Mutating a minibinder against an Alcaligenaceae protein

The target is a molybdenum cofactor sulfurase middle domain-containing protein from Alcaligenaceae.

Target sequence: MSTTAYQPIAECGATTQSEAAAYQKRWLVANDAGQWLNRDLCPRLAEVSVELRMGYLVLKAPGMLRLDIPLDVIEDDDSVRYQMLVGEQTVDVVDEGELAAAWISNHAGVPCRILKVHPDMAEVRWPS

Starting binder: SLIRRARRYFARVGQSPMLSEILEGKATEAQVRILTAALAKEANPEDRRLLAELRDYVLARIQ

Computed backbone of the complex, before any changes:
């Protein structure tokens, strides 16, 4: 069995749970301008611990109650699905909703949202 | 009742475990800020009332 670490949310905490391999960098955090936030732009992302439990992605951070994001729920509503840039690549994303956005914004200290890379998306090339 | 309405809302948005922690008595100023931000963006008036009531519940439990 691999001891590989996975980051289900790009730039957030890593997990060694083998189940997370299917969800490697499936989520990202973007500010209100649609800009992907990495650790250089938002160092506090590294403080977000992420693990999988019972069909959820479970997020924790210092001083915060837990946040859960359903692993496999895909909302097909146009109001929560749109395109953004990650580096120069156009990425199709689904918004994880207002409670998740409020949670991550409070932790990060800047307005931002949690977005899911649509599963039909070709492999994202993540800039460094 | 607050609890019944809260269970329905949080199940719909996929956040039932957050509600469970609130009902277990875990309360933080961050959670008050989170509920406040969420209710400000909530378009449904019944859901806004729920979120406001839950915010007040959490606030009352902070020591």
């Amino acid at each position: 069995m691999s001891t590989t670490a996975y980051q289900p949310i790009a730039e957030c905490g890593a997990t060694t749970q083998s189940e997370a391999a299917a969800y490697q960098k499936r989520w990202l955090v973007a500010n209100d301008a649609g800009q992907w936030l990495n650790r250089d732009l938002c160092p506090r992302l590294a403080e977000v611990s992420v693990e999988l439990r019972m069909g959820y992605l479970v997020l924790k951070a210092p001083g915060m109650l837990r946040l859960d994001i359903p692993l496999d729920v895909i909302e097909d509503d146009d109001s929560v699905r749109y395109q953004m840039l990650v580096g120069e690549q156009t990425v199709d994303v689904v918004d994880e909703g207002e409670l998740a956005a409020a949670w991550i914004s409070n932790h990060a200290g800047v307005p931002c949202r949690i977005l899911k890379v649509h599963p039909d998306m070709a492999e994202v090339r993540w800039p460094s | 009742s607050l609890i019944r309405r809260a269970r329905r809302y949080f199940a719909r948005v996929g956040q039932s475990p957050m509600l469970s922690e609130i009902l277990e008595g875990k309360a933080t100023e961050a959670q008050v800020r989170i509920l406040t931000a969420a209710l400000a963006k909530e378009a449904n008036p019944e859901d806004r009332r729920l979120l406001a009531e839950l915010r007040d519940y959490v606030l009352a439990r902070i020591q």

Every structure and mutation effect here comes from computational prediction, not from measurement.

1. P17->G + K26->E + A60->K makes the modelled interaction weaker than in the starting design. Binder P17, in helix 2, rests against target R66 and D68, and loop residue K26 lies against target L65, while A60 in helix 4 has no lasting contact. The mutant cannot be placed reliably on the target, so there are no new contacts to show which mutation matters.

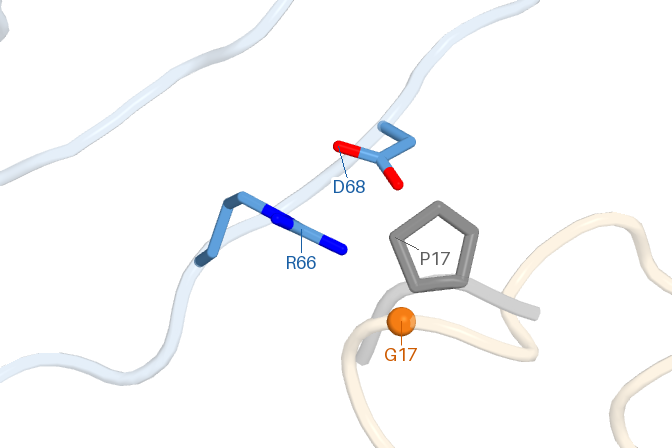
P17->G beside target R66 and D68, with the old side chain in gray, the new one in orange and target residues in blue. In every panel, a dashed line is a polar contact in that particular model; the description keeps to bonds found in a majority of the models.

2. With M18->I + L35->R + A38->D, the modelled interaction gets much weaker. Binder M18 in helix 2 grazes target R66, L67 and W103, and in helix 3, L35 brushes target L99 while A38 sits against it. No dependable complex is predicted after the change. Putting two charges beside a hydrophobic leucine is a plausible cause, though M18->I may contribute.

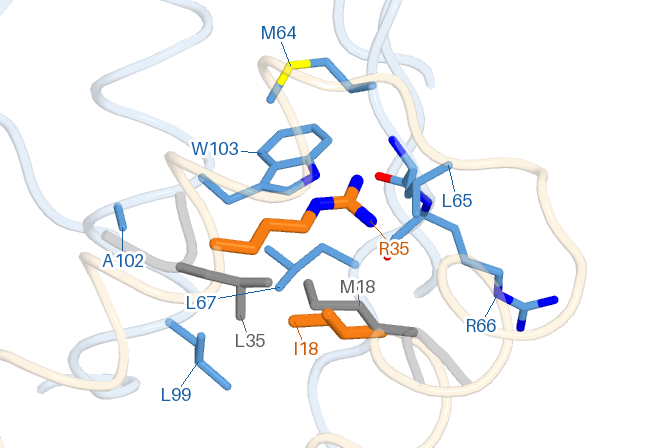
M18->I and L35->R overlaid on the earlier pose, near target L65, L67, L99 and W103.

3. L35->Y leaves the modelled interaction about the same. The larger ring settles against target L99, which the leucine only skims. There appears to be room for an aromatic side chain here, but this contact brings no clear gain and the starting design stays.

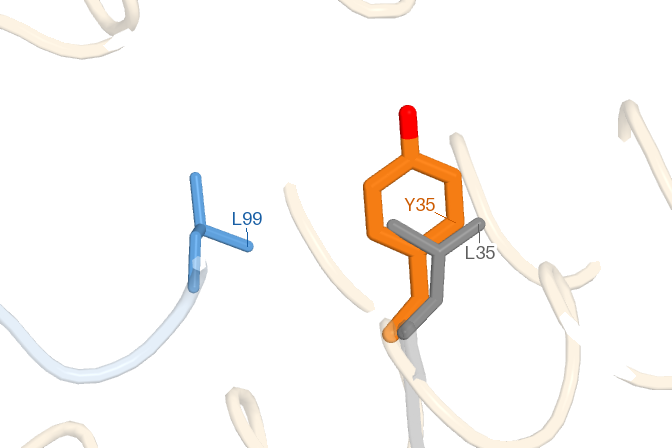
L35->Y next to target L99.

4. G14->M + I34->Y weakens the modelled interaction sharply. The binder's loop residue G14 lightly touches target Y56, D68 and P70, and I34 in helix 3 nestles among target M64, A102, W103 and N106. The mutant has no trustworthy placement. Both mutations add bulk, so crowding at either site could be responsible.

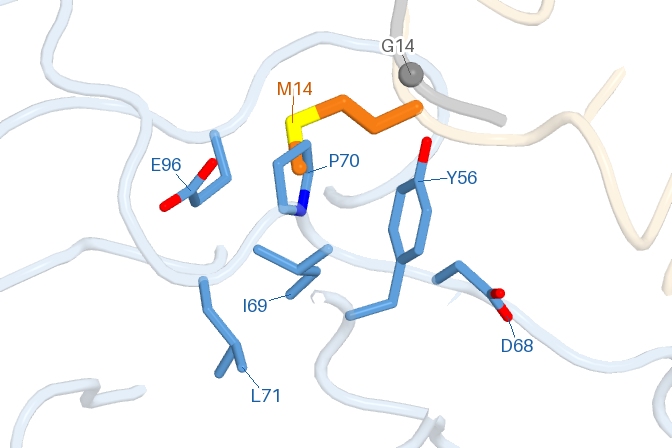
G14->M superimposed on the earlier pose, near target Y56, D68 and P70.

5. A30->R on its own gives a much weaker modelled interaction. This helix 3 alanine just reaches target G63, M64 and N106, and with arginine the binder's position becomes uncertain. A long, charged side chain probably fits poorly so close to the target's loop.

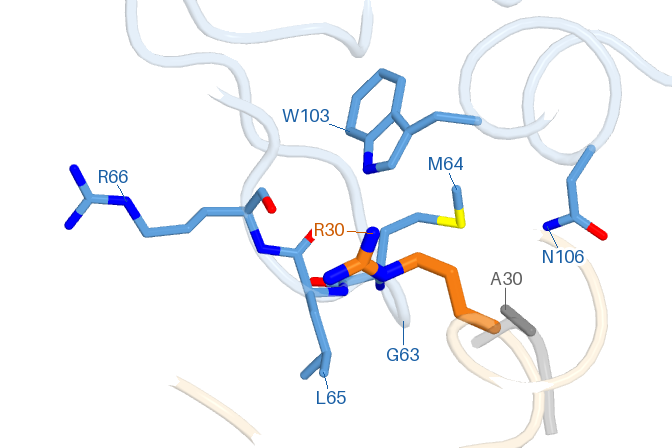
A30->R overlaid on the earlier pose, near target G63, M64 and N106.

6. After P17->G + A30->N, the modelled interaction is essentially unchanged. Glycine keeps only a trace of the proline's contact with target R66 and D68. Binder N30 meets target M64 and hydrogen bonds to target N106 and the backbone of L65. Binder M18 and A27 also gain contact with target L65, and binder R33 trades its hydrogen bond to target N106 for simple packing. Gains and losses may cancel, and neither mutation is kept.

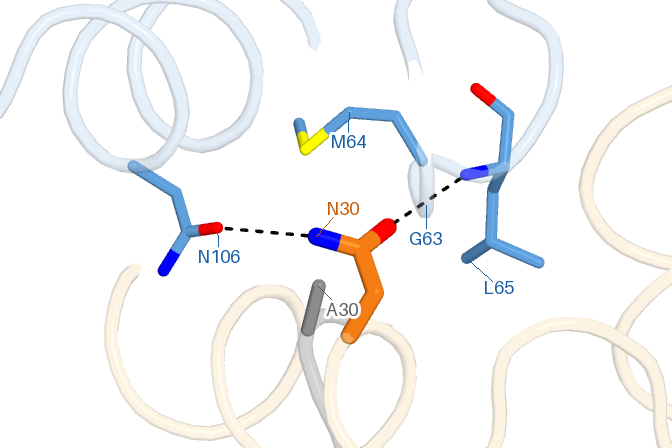
A30->N with target G63, M64, L65 and N106.

7. V13->F + Q31->I + R33->T makes the modelled interaction far weaker. Binder V13 in helix 1 grazes target L99, while in helix 3, Q31 lies against target L65 and R33 hydrogen bonds to target N106. The mutant finds no convincing arrangement. Added bulk at 13, or two beta-branched residues unsettling helix 3, could explain it, but the effects cannot be separated.

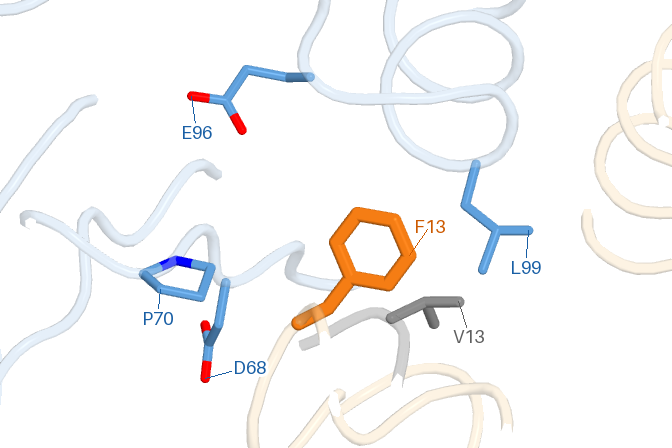
V13->F with target D68, P70, E96 and L99.

8. For Y9->F + Q15->N + P17->F, the modelled interaction is much weaker. Binder Y9 in helix 1 is at the fringe of target L99. Loop residue Q15 contacts target L67, D68 and L99 and hydrogen bonds to the D68 backbone, and binder P17 meets target R66 and D68. With no reliable complex for the mutant, these contacts do not identify a culprit.

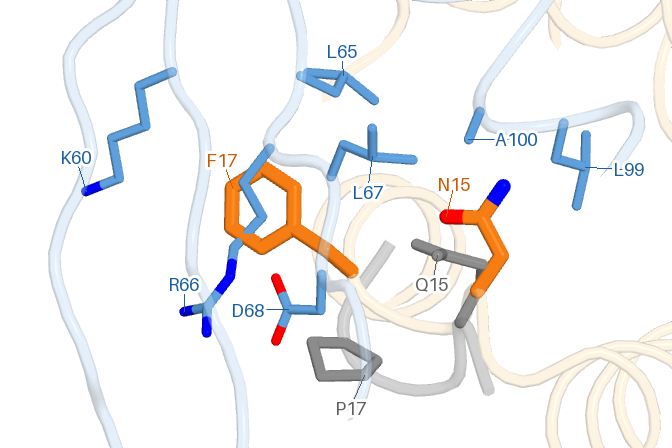
Q15->N and P17->F superimposed on the earlier pose, near target R66, L67, D68 and L99.

9. Y9->F + E21->N + I34->L greatly weakens the modelled interaction, leaving the binding mode unresolved. Binder Y9 is marginal to the interface, but E21 in helix 2 lies along target R66 and hydrogen bonds to its backbone, and binder I34 fits between target M64 and the helix carrying W103. Asparagine may be too short for that bond, and leucine branches differently, though any of the three mutations could be at fault.

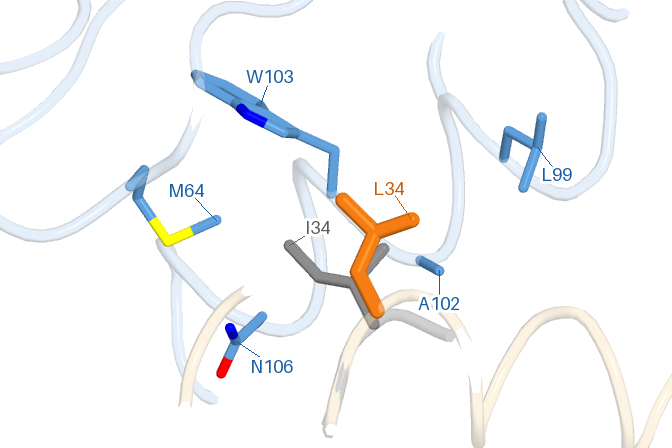
I34->L among target M64, L99, A102, W103 and N106.

10. Q15->N alone makes the modelled interaction much stronger, and this becomes the best design so far. The shorter amide gives up target L67 but keeps the hydrogen bond to the D68 backbone and the contacts with D68 and L99. Binder M18 now presses against target L65 and L99, while binder F10 loses its contact with L99. Making the same bond with a shorter reach may let helix 2 sit more snugly. Mutant 8's loss therefore seems to involve its other mutations.

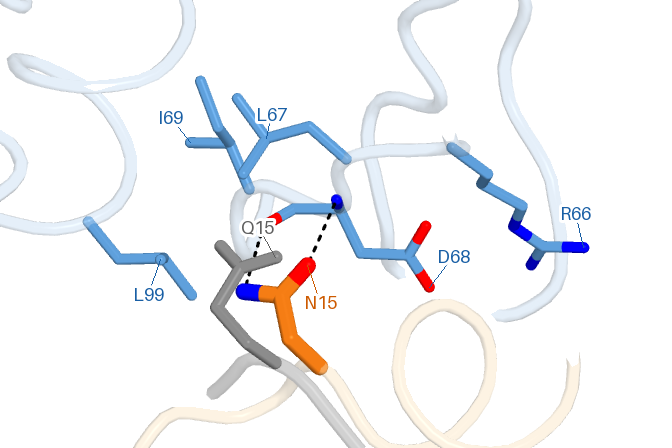
Q15->N with target R66, L67, D68, I69 and L99.

11. Adding Y9->F to this design makes the modelled interaction far weaker. Binder Y9 has no persistent target contact here, yet removing its hydroxyl leaves the complex poorly defined. The contacts do not explain this, although the hydroxyl might support the binder's own fold. The same mutation may have hurt mutants 8 and 9.

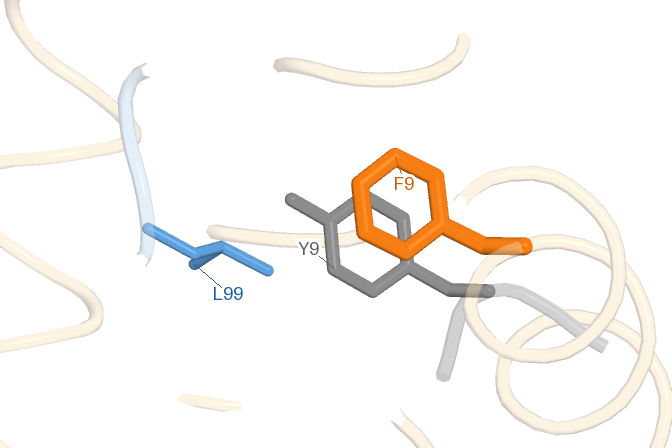
Y9->F shown with target L99.

12. With G14->V + N15->D, the modelled interaction weakens steeply. Binder G14 skims target Y56 and D68, and binder N15 hydrogen bonds to the D68 backbone. No reliable placement survives. Aspartate lacks the amide's hydrogen bond donor and brings a negative charge toward target D68, and valine may strain a loop suited to glycine. Either could account for the loss.

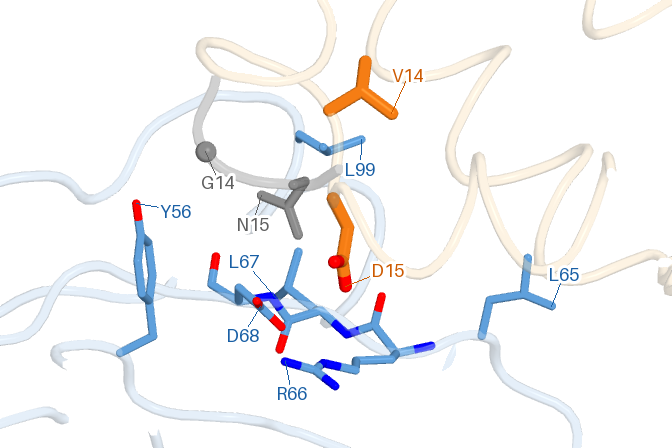
N15->D and G14->V overlaid on the earlier pose, near target Y56, D68 and L99.

13. S20->L + L54->F gives a much stronger modelled interaction, and both join N15 in the best design so far. Neither position 20 in helix 2 nor 54 in helix 4 holds a target contact before or after. Elsewhere, binder F10 regains target L99 and binder A37 meets target A102. The effect looks indirect, perhaps through better packing of the binder's helices, and cannot be assigned to either mutation alone.

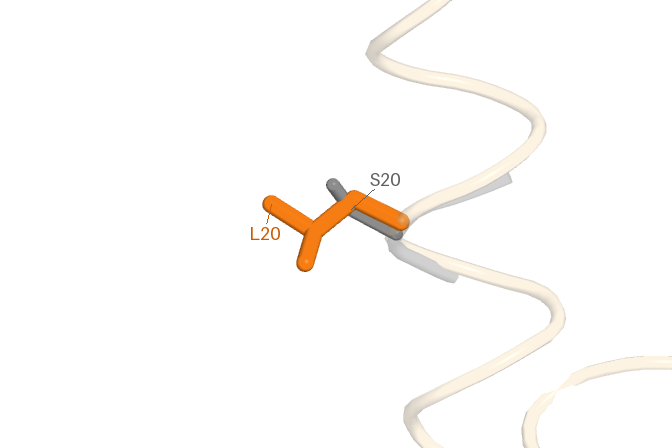
S20->L, with no target residue near enough to draw.

14. R33->Q + I34->F + A38->H leaves the modelled interaction much weaker. Along helix 3, R33 hydrogen bonds to target N106, I34 sits among target M64, A102, W103 and N106, and A38 brushes target E98 and A102. The mutant cannot be positioned with confidence. The new rings may crowd the target's helix. All three mutants altering I34 have fared badly, though each carries other mutations.

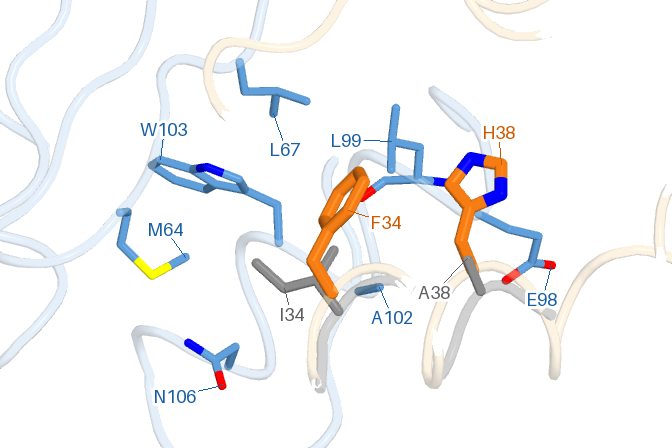
I34->F and A38->H superimposed on the earlier pose, near target M64, E98, A102 and W103.

15. P17->F by itself weakens the modelled interaction greatly. The proline rests against target R66, and with phenylalanine no well-defined complex emerges. Proline may help shape the start of helix 2, or the ring may be hard to accommodate in this design, but the contacts do not settle it.

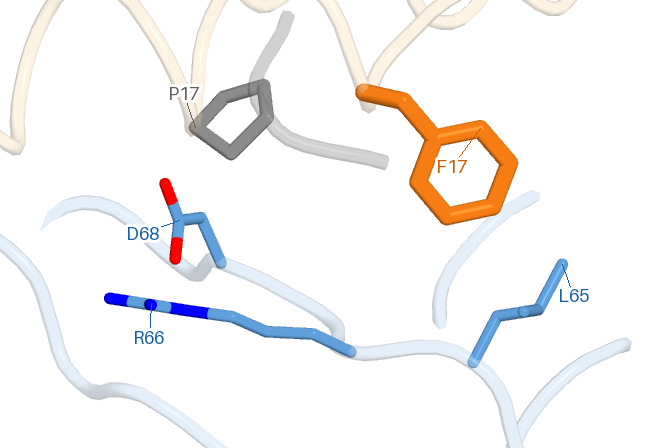
P17->F with target L65, R66 and D68.

16. For P17->F + K26->E, the modelled interaction is far weaker than in the best design so far. Binder P17 contacts target R66, binder K26 only grazes target L65, and the mutant's placement is uncertain. Reversing the charge at 26 evidently does not offset the phenylalanine.

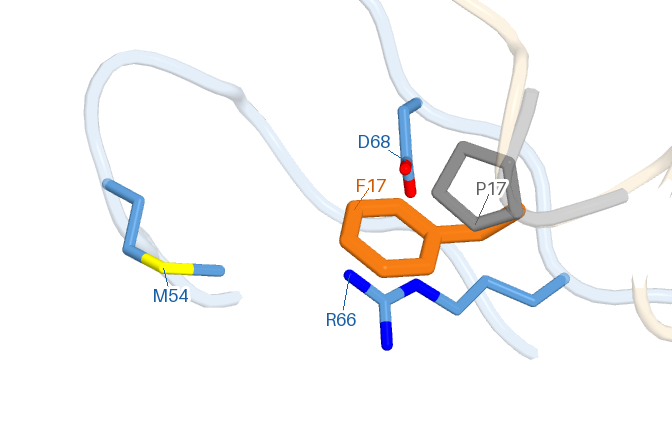
P17->F with target M54, R66 and D68.

17. F10->L + M18->D + E21->W produces a much weaker modelled interaction, with no credible complex. Binder F10 touches target L99, binder M18 lies across target L65, L67 and L99, and binder E21 meets target L65 and hydrogen bonds to the R66 backbone. Burying aspartate among leucines is probably costly, and tryptophan cannot accept a hydrogen bond as glutamate does, but no mutation is isolated here.

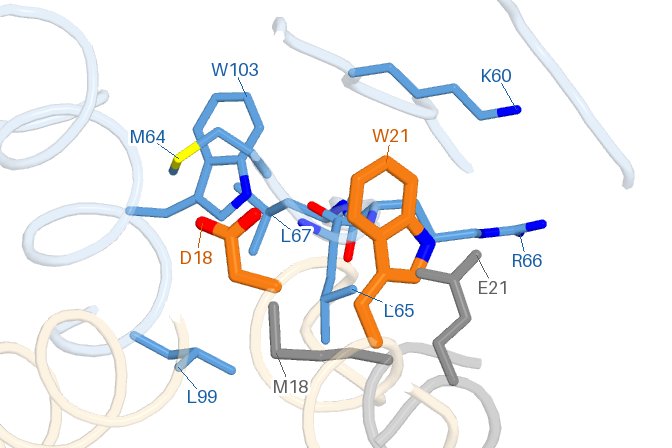
M18->D and E21->W overlaid on the earlier pose, near target L65, R66, L67 and L99.

18. With P17->F + K26->E + L35->Y, the modelled interaction gets stronger, and all three enter the best design so far. Binder F17 keeps the contact with target R66, and E26 still only skims target L65. Where binder L35 has no lasting contact, Y35 reaches target L65, L99, A102 and W103. Binder A27 gains target L65, A38 gains target E98, and Q31 hydrogen bonds to the backbone of target G63. In exchange, binder F10 leaves target L99, I34 leaves target M64, and R33 loses its bond to target N106. Only L35->Y separates this from mutant 16, so the tyrosine accounts for the rescue, probably by bridging the hydrophobic surfaces of the target's loop and helix. Its neutral result in mutant 3 shows that the benefit depends on the surrounding sequence.

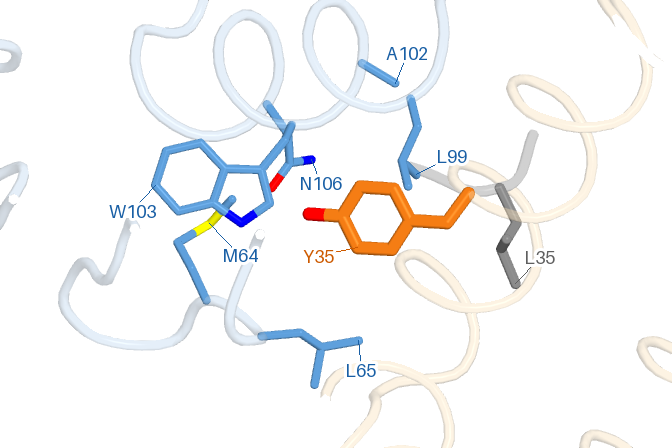
L35->Y among target M64, L65, L99, A102, W103 and N106.

19. F17->I + M18->L + Y35->D makes the modelled interaction much weaker. Binder F17 lies against target R66, while M18 and Y35 together cover target L65, L67, L99, A102 and W103. The mutant has no dependable fit. Replacing the tyrosine with a small charged group on that hydrophobic patch is the likeliest cause, although the other two mutations may add to it.

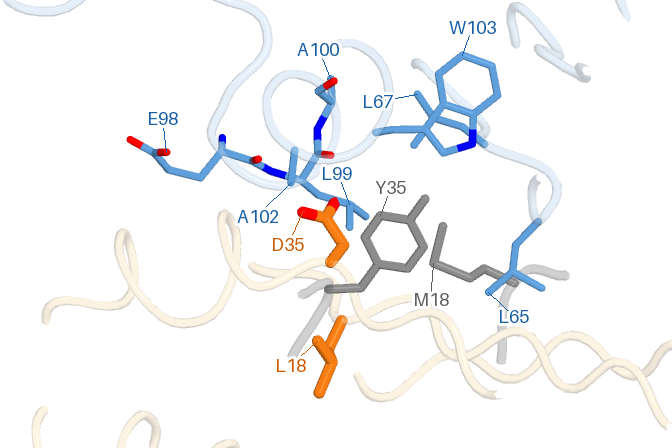
Y35->D and M18->L superimposed on the earlier pose, near target L65, L67, L99, A102 and W103.

The best design overall is mutant 18, which carries Q15->N + P17->F + S20->L + K26->E + L35->Y + L54->F. Its interface is confidently predicted, and its modelled interaction is much stronger than that of the starting design.

Final binder: SLIRRARRYFARVGNSFMLLEILEGEATEAQVRIYTAALAKEANPEDRRLLAEFRDYVLARIQ

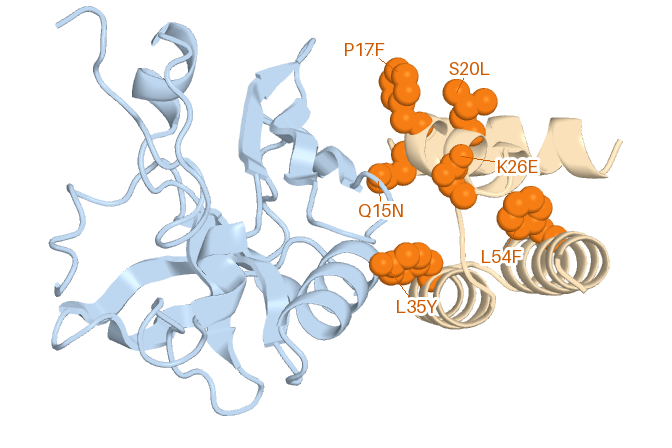
The whole final complex, with the target in pale blue, the binder in pale orange and side chains that differ from the start as orange spheres.

The predictions favor a binder that covers the hydrophobic patch formed by target L65, L67, L99, A102 and W103. A flexible, nonpolar methionine at binder position 18 and an aromatic tyrosine at 35 lie at its centre, with binder I22, A27 and Q31 around target L65 and binder L39 against target L99.

They also favor polar side chains that hydrogen bond to the target's backbone: binder N15 to target D68, E21 to target R66, Q31 to target G63 and E42 to target E98, the last despite the nearby like charges. At 15, the short amide of asparagine does better than glutamine. Binder K41 adds a salt bridge to target E98. Away from the interface, the predictions favor keeping binder Y9 and the pair L20 and F54.

Mutants tend to fare badly when they put charges at binder positions 18, 35 or 38, enlarge G14 or replace I34, though all of that evidence comes from combined mutations. Arginine at 30 and phenylalanine at 9 each weaken the modelled interaction alone. Phenylalanine at 17 is tolerated only alongside Y35 among these mutants, so without that tyrosine the predictions favor keeping the proline.